The target is BH1890, a protein from Bacillales. Its binding site is built from helices, loops and strands, and presents acidic and basic side chains, several histidines and a tryptophan.

Target sequence: MYTKVTQFLQEWKEEASITEKVIAALTDESLDKRFSENGRTLRRLAWHISQTIPEYLTEFGFELEEVEMPANVPTKAKEIADYFRMASKAVSRSAEQRWTDESLSYVQDAWGEPLSKAELLSLFIKHMIHHRGQMTVLMRQAGVKVPGCYGPSFEEGQEMGFIPEV

The starting design is an 81-residue minibinder: MLSRRERRERRERERALRRARAVRRRLRRHLERSPGDDQNPEIRRNLRRLEELMVRAEGGDEEAVEELIRLARYMFSRFIL

In silico complex, binder last:
């Protein structure tokens, strides 16, 4: 669990960089892909990851540099990727410049559960990783080249001259 | 003076209302930030139901408290998670 803002910053920069690669690989044609009629599309998943940044962090009292959010769900994959990149960098700058180690132990009500700010930041990253995982599955189903997350993807391994193990 | 059962019911009601207010607050802010989101009509419909149940739960309707718990969990899972 985080005791220093720099611990969160290190993990955030790593994980957000991976998510940025995944979102950047989306194509406009892939955005409507969903598993079923009732499931979230790639557009909805990518945009949800992005919208959660300001909505979640400001709800729980994290100071965040303002980044203008589009009023509508973006129609272009690039718009989603651009917003995520800007919002991700705003988190890094705000954490570095405005958050304190002492604040991480502050406990507040989080939807009926007493959680510290450190715990809320852990959930923030886990939530992003969870939906990113949902995206990579749908992207393969849509025929999109999927970038590697914690090692080369199948496609990246082929480019490097080997087949990743399952 | 409240009985053991009445104290338990009061605590459960208060927790349910606290959760509902948190879900309402988060989703109202979403409606303000993203007014053209195509999910918003569904969010507004659920918020109206949530608010109706909150009024009934505040008035001591225990069936409303049970439904409020279920609806708040559903809305959290569908719109926030």
């Amino acid at each position: 669990m985080y005791t220093k803002v720099t611990q969160f910053l290190q993990e955030w920069k790593e994980e957000a960089s991976i998510t940025e690669k995944v979102i950047a690989a989306l194509t406009d044609e892939s955005l409507d892909k969903r598993f079923s009629e009732n499931g979230r599309t790639l557009r909805r998943l990518a945009w949800h990851i992005s919208q959660t940044i300001p909505e979640y962090l400001t709800e729980f009292g994290f100071e965040l540099e303002e980044v203008e959010m589009p009023a509508n769900v973006p129609t272009k994959a690039k718009e989603i990727a651009d917003y995520f990149r800007m919002a991700s960098k705003a988190v890094s700058r705000s954490a570095e410049q405005r958050w304190t180690d002492e604040s991480l132990s502050y406990v507040q009500d989080a939807w009926g559960e007493p959680l510290s700010k450190a715990e809320l930041l852990s959930l923030f990253i886990k939530h992003m990783i969870h939906h990113r995982g949902q995206m990579t599955v749908l992207m393969r189903q849509a025929g999109v080249k999927v970038p590697g997350c914690y090692g080369p993807s199948f496609e990246e391994g082929q480019e490097m001259g080997f087949i990743p193990e399952v | 003076m409240l009985s053991r059962r009445e104290r338990r019911e009061r605590r459960e009601r208060e927790r349910a209302l606290r959760r509902a207010r948190a879900v309402r607050r988060r989703l109202r802010r979403h409606l303000e930030r993203s007014p053209g989101d195509d999910q918003n009509p569904e969010i507004r419909r659920n918020l109206r139901r949530l608010e109706e149940l909150m009024v009934r739960a505040e008035g001591g309707d225990e069936e409303a408290v049970e439904e409020l718990i279920r609806l708040a969990r559903y809305m959290f899972s569908r719109f926030i998670l």

The binder's first helix lies against target W111, E55 and E59. The following loop, binder residues 34 to 38, runs past target Q51, A71 and R44, while the third helix and C-terminal end reach target W111, R40 and H48. All structures and binding effects described here come from computation rather than measurement.

The first mutant, F76M, is expected to be a stronger binder than the starting design. In the third helix, both phenylalanine and methionine rest against target W111, so the contacts alone do not explain the gain. Flexible methionine may fit the indole ring more comfortably. This mutant becomes the current lead.

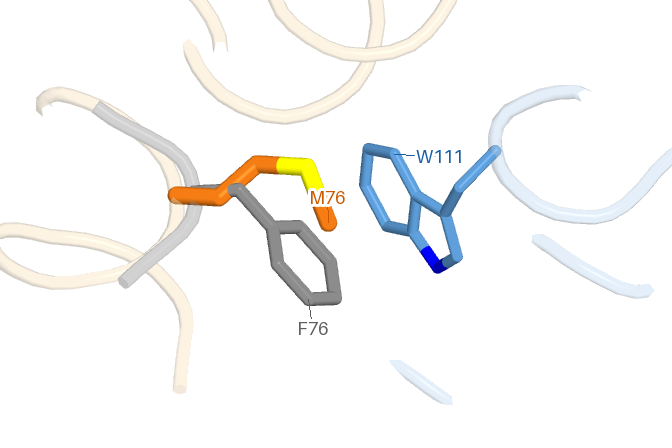
F76M beside target W111, with the old side chain in gray, the new one in orange and the target residue in blue. Here and below, any dashes link polar atoms that lie close in one sampled model; the discussion ignores those that don't recur across predictions.

With S34T, predicted binding is far weaker than for the current lead. The loop serine hydrogen-bonds to target Q51, whereas the mutant cannot be placed reliably on the target. Threonine retains a hydroxyl, but its added methyl group may crowd the loop or alter its backbone preference. Serine stays.

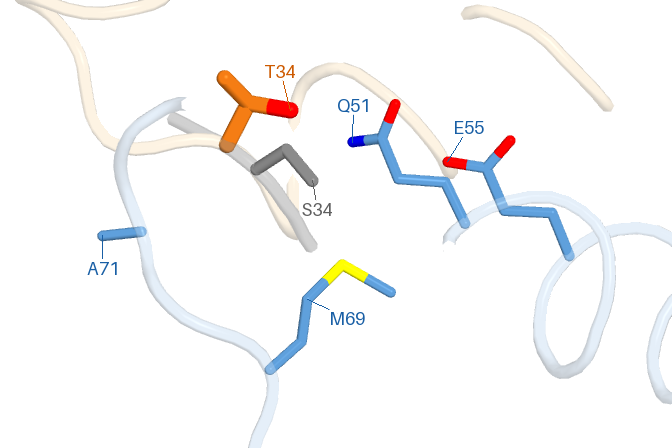
S34T laid onto the earlier design's pose, with target Q51, E55, M69 and A71.

I80T comes out behind in the prediction. Isoleucine, in the third helix, packs against target W111; threonine leaves that ring and only grazes target H48 and H127. Binder R26 also loses its packing against target E55. A smaller, more polar residue is probably a poorer partner for the tryptophan, and the change is dropped.

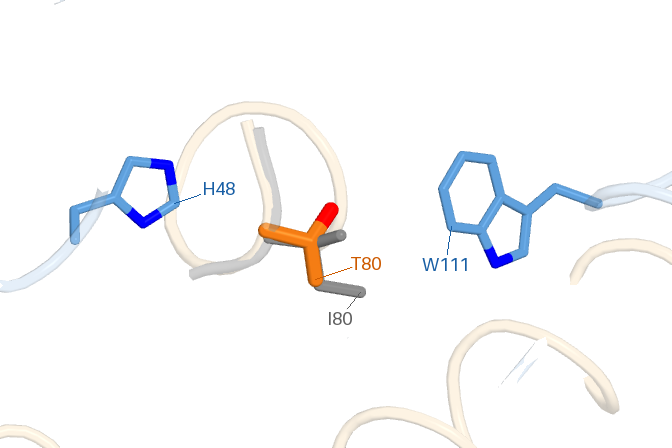
I80T with target H48 and W111.

R33K leaves predicted binding about the same. This first-helix arginine lies against target E55 and M69 and hydrogen-bonds to T58, while lysine merely brushes target M69, P70 and A71. Elsewhere, binder H30 loses packing against target E55, and binder L81 gains it against target W111. That gain may offset the losses, or the arginine contacts may contribute little. The current lead keeps R33.

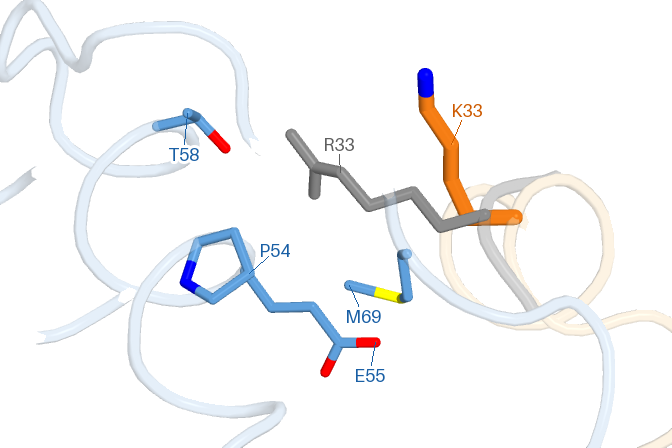
R33K among target P54, E55, T58 and M69.

At the C-terminus, L81S is expected to be a weaker binder. The residue keeps its backbone hydrogen bond to target R40 and adds one to H48. Farther away, binder R25 replaces R26 in the salt bridge to target E59, and binder R33 and D37 lose their packing against target M69 and V73, respectively. These losses may outweigh the added bond, and the change is not kept.

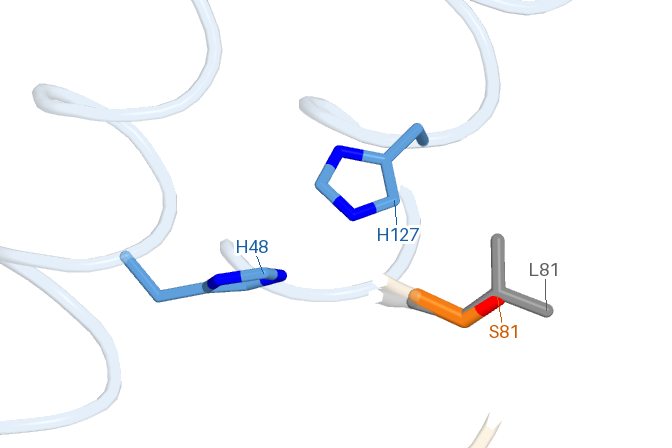
L81S near target H48 and H127.

R26N scores below the current lead in the prediction. From the first helix, arginine lies along target E55 and E59 and forms salt bridges with both. The shorter asparagine scarcely reaches target E59 and W111. Binder R25 and R29 now pair with target E59, yet the mutant still falls short, which suggests that the lost packing matters as well as charge. The current lead is unchanged.

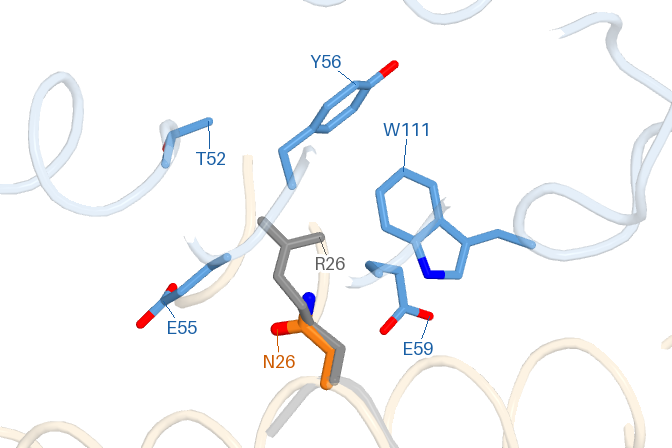
R26N with target T52, E55, Y56, E59 and W111.

Predicted binding is also weaker for H30Y, one helical turn along. Histidine both touches and hydrogen-bonds to target E55, whereas tyrosine rests against target Q51. Binder R26 loses packing against target E59, and the hydrogen bonds from binder R33 to target T58 and from binder S34 to target Q51 disappear. The larger ring appears to disturb the surrounding polar network, so histidine stays.

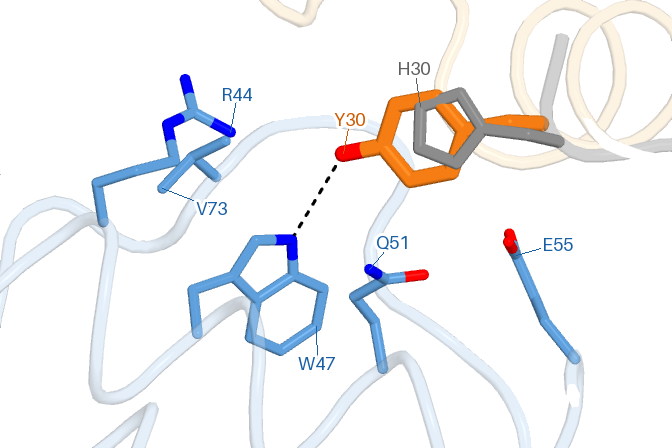
H30Y with target R44, W47, Q51, E55 and V73.

G36P comes out far behind in the prediction. The loop glycine makes a backbone-to-backbone hydrogen bond with target A71, and with proline no dependable bound arrangement emerges. Proline lacks an amide hydrogen and restricts the backbone, either of which could prevent this close approach. Glycine is retained.

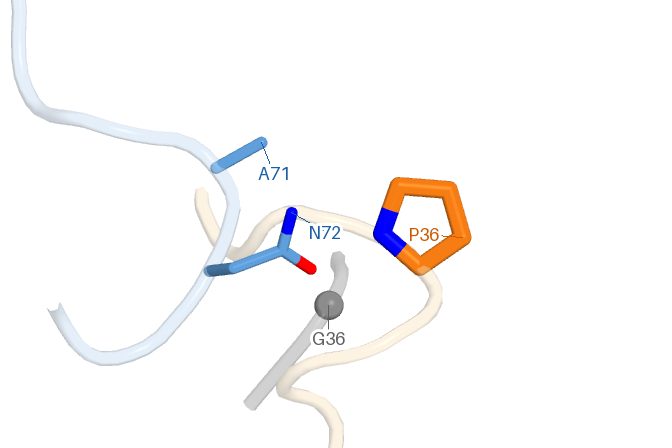
G36P laid onto the earlier design's pose, beside target A71 and N72.

M76Q is expected to be a weaker binder than the current lead. Glutamine still lies against target W111, as methionine and phenylalanine do, so again the contacts do not separate the residues. Together, the three suggest a preference for a side chain that is both flexible and nonpolar. Methionine is carried forward.

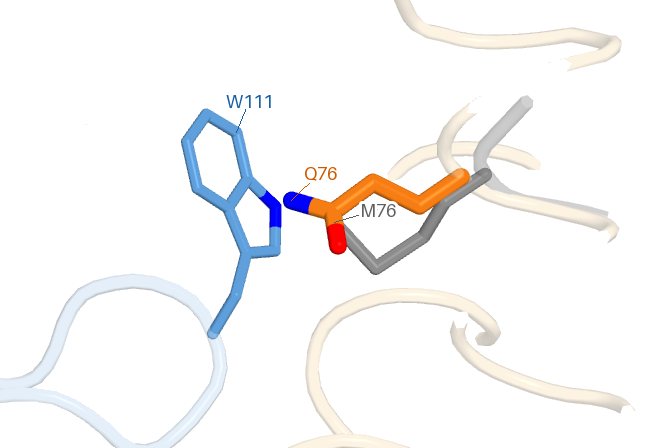
M76Q beside target W111.

For A22M, in the first helix, predicted binding is weaker. Alanine sits against target W111, and methionine extends the contact to target F60, D109 and A110. However, binder R33 loses its packing against target E55 and M69. The extra bulk may shift the helix, giving local contact at a cost farther along. Alanine stays.

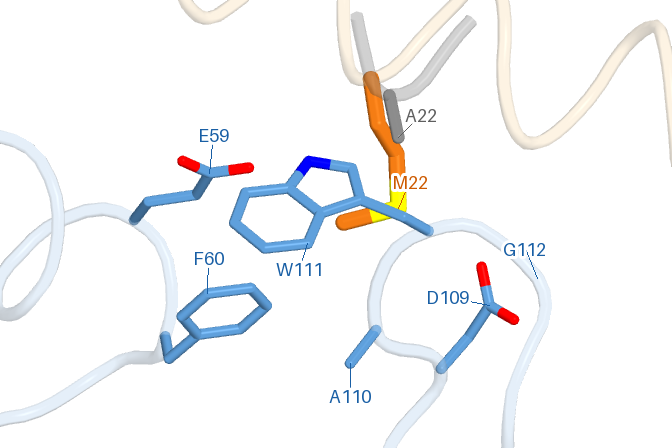
A22M among target E59, F60, D109, A110, W111 and G112.

D38W scores far below the current lead in the prediction. The loop aspartate forms a salt bridge with target R44, while the mutant's placement is too uncertain for its contacts to be read. Loss of the negative charge, addition of a bulky ring, or both could be responsible. The change is discarded.

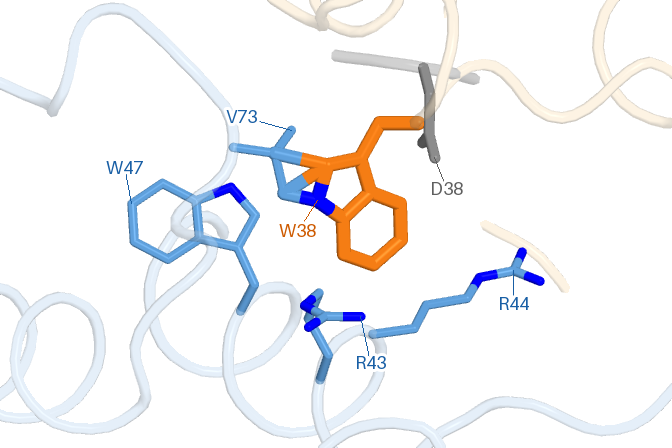
D38W with target R43, R44, W47 and V73.

R19E comes out behind in the prediction. The first-helix arginine lies against target W111 and hydrogen-bonds to its backbone; glutamate makes only glancing contact with target W111 and G112. A carboxylate cannot donate a hydrogen bond as arginine does, which may explain the result despite a new bond from the backbone of binder I80 to target H48. Arginine remains.

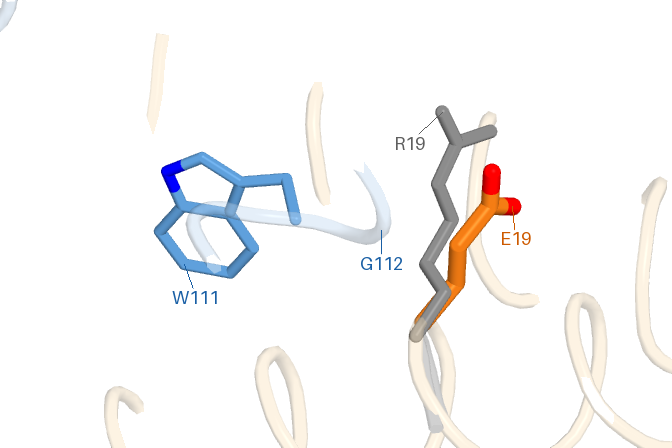
R19E near target W111 and G112.

With L81Y, predicted binding is weaker. Tyrosine keeps the backbone hydrogen bond to target R40, adds backbone bonds to target H48 and H131, and packs against target W111 and H127. The backbone of binder I80 also bonds to target H48. These richer contacts do not account for the outcome, though partly burying the hydroxyl could carry a cost. The change is not kept.

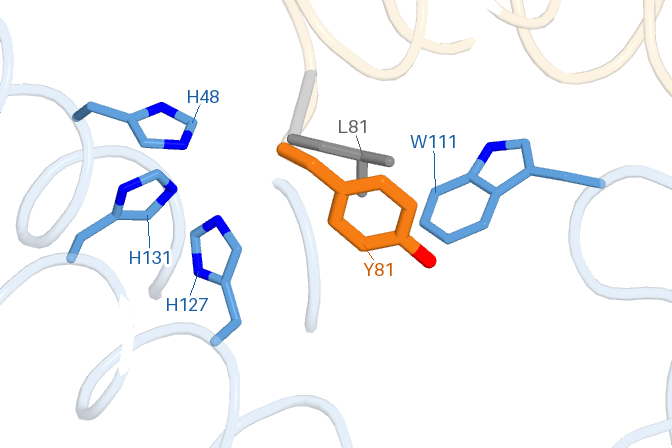
L81Y with target H48, W111, H127 and H131.

L81F is expected to be a stronger binder. Where leucine offers a backbone hydrogen bond to target R40, phenylalanine also bonds through its backbone to target H48, H127 and H131, and nestles against target W111 and H127. Binder R15 gains a salt bridge to target E113, while binder R33 loses packing against target E55. Comparison with serine and tyrosine suggests that this site suits a large ring without a polar tip. L81F joins F76M in the current lead.

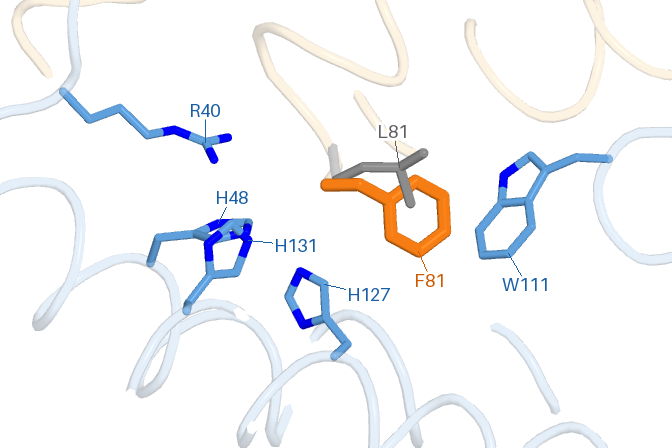
L81F with target R40, H48, W111, H127 and H131.

R26Y comes out ahead in the prediction. Tyrosine gives up the salt bridges to target E55 and E59 but still lies against both, and it reaches target Y56 and W111. Binder R25 and R29 form salt bridges with target E59, and binder R33 regains its packing against target E55. Because the same replacement bridges appear with R26N, the broad aromatic contact is the likelier source of the gain. The change is kept.

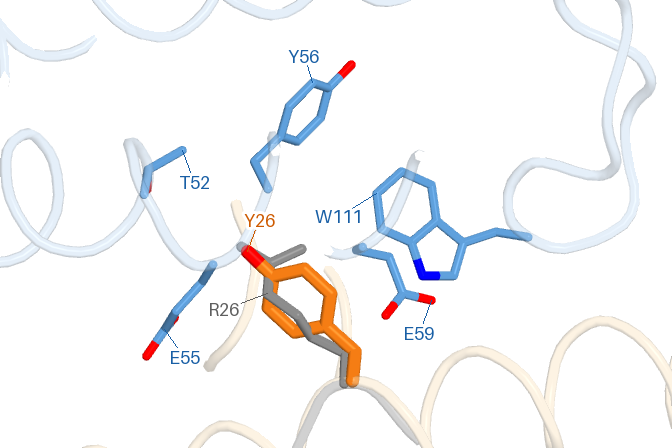
R26Y with target T52, E55, Y56, E59 and W111.

The best design overall is F76M+L81F+R26Y. Its predicted binding is far stronger than that of the starting design, and its interface is modelled with confidence.

Final sequence: MLSRRERRERRERERALRRARAVRRYLRRHLERSPGDDQNPEIRRNLRRLEELMVRAEGGDEEAVEELIRLARYMMSRFIF

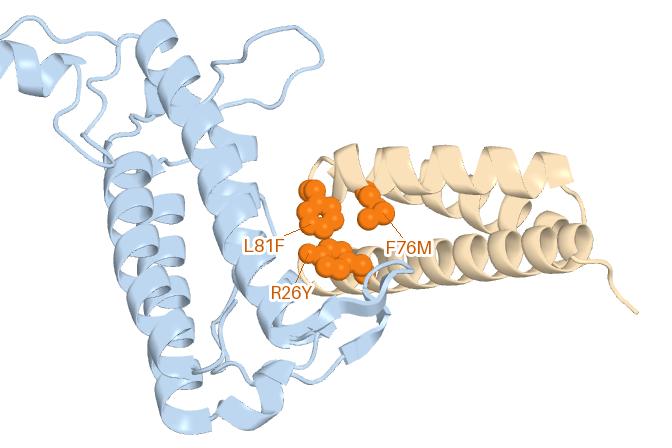
The final complex, with the target in pale blue, the binder in pale orange and the side chains changed by F76M+L81F+R26Y as orange spheres.

The predictions favor a binder that surrounds target W111 with well-fitted side chains: small alanine at 22, flexible nonpolar methionine at 76, isoleucine at 80, and arginine at 19 to bond with the target backbone. Aromatic rings suit two further binder positions, with tyrosine at 26 spanning target W111 and the acidic helix, and phenylalanine at 81 lying against target W111, L123 and H127. Along the acidic helix, binder H30 bonds to target E55 and binder R25 and R29 pair with target E59, while position 33 accepts arginine or lysine.

The predictions also favor preserving binder S34, G36 and D38, which meet target Q51, A71 and R44, since the changes tried in this loop bring the largest setbacks. Other choices to avoid in the binder are added bulk at 22 or 30, a negative charge at 19, a short polar residue at 26, and polar replacements at 76, 80 or 81, even when they create additional contacts.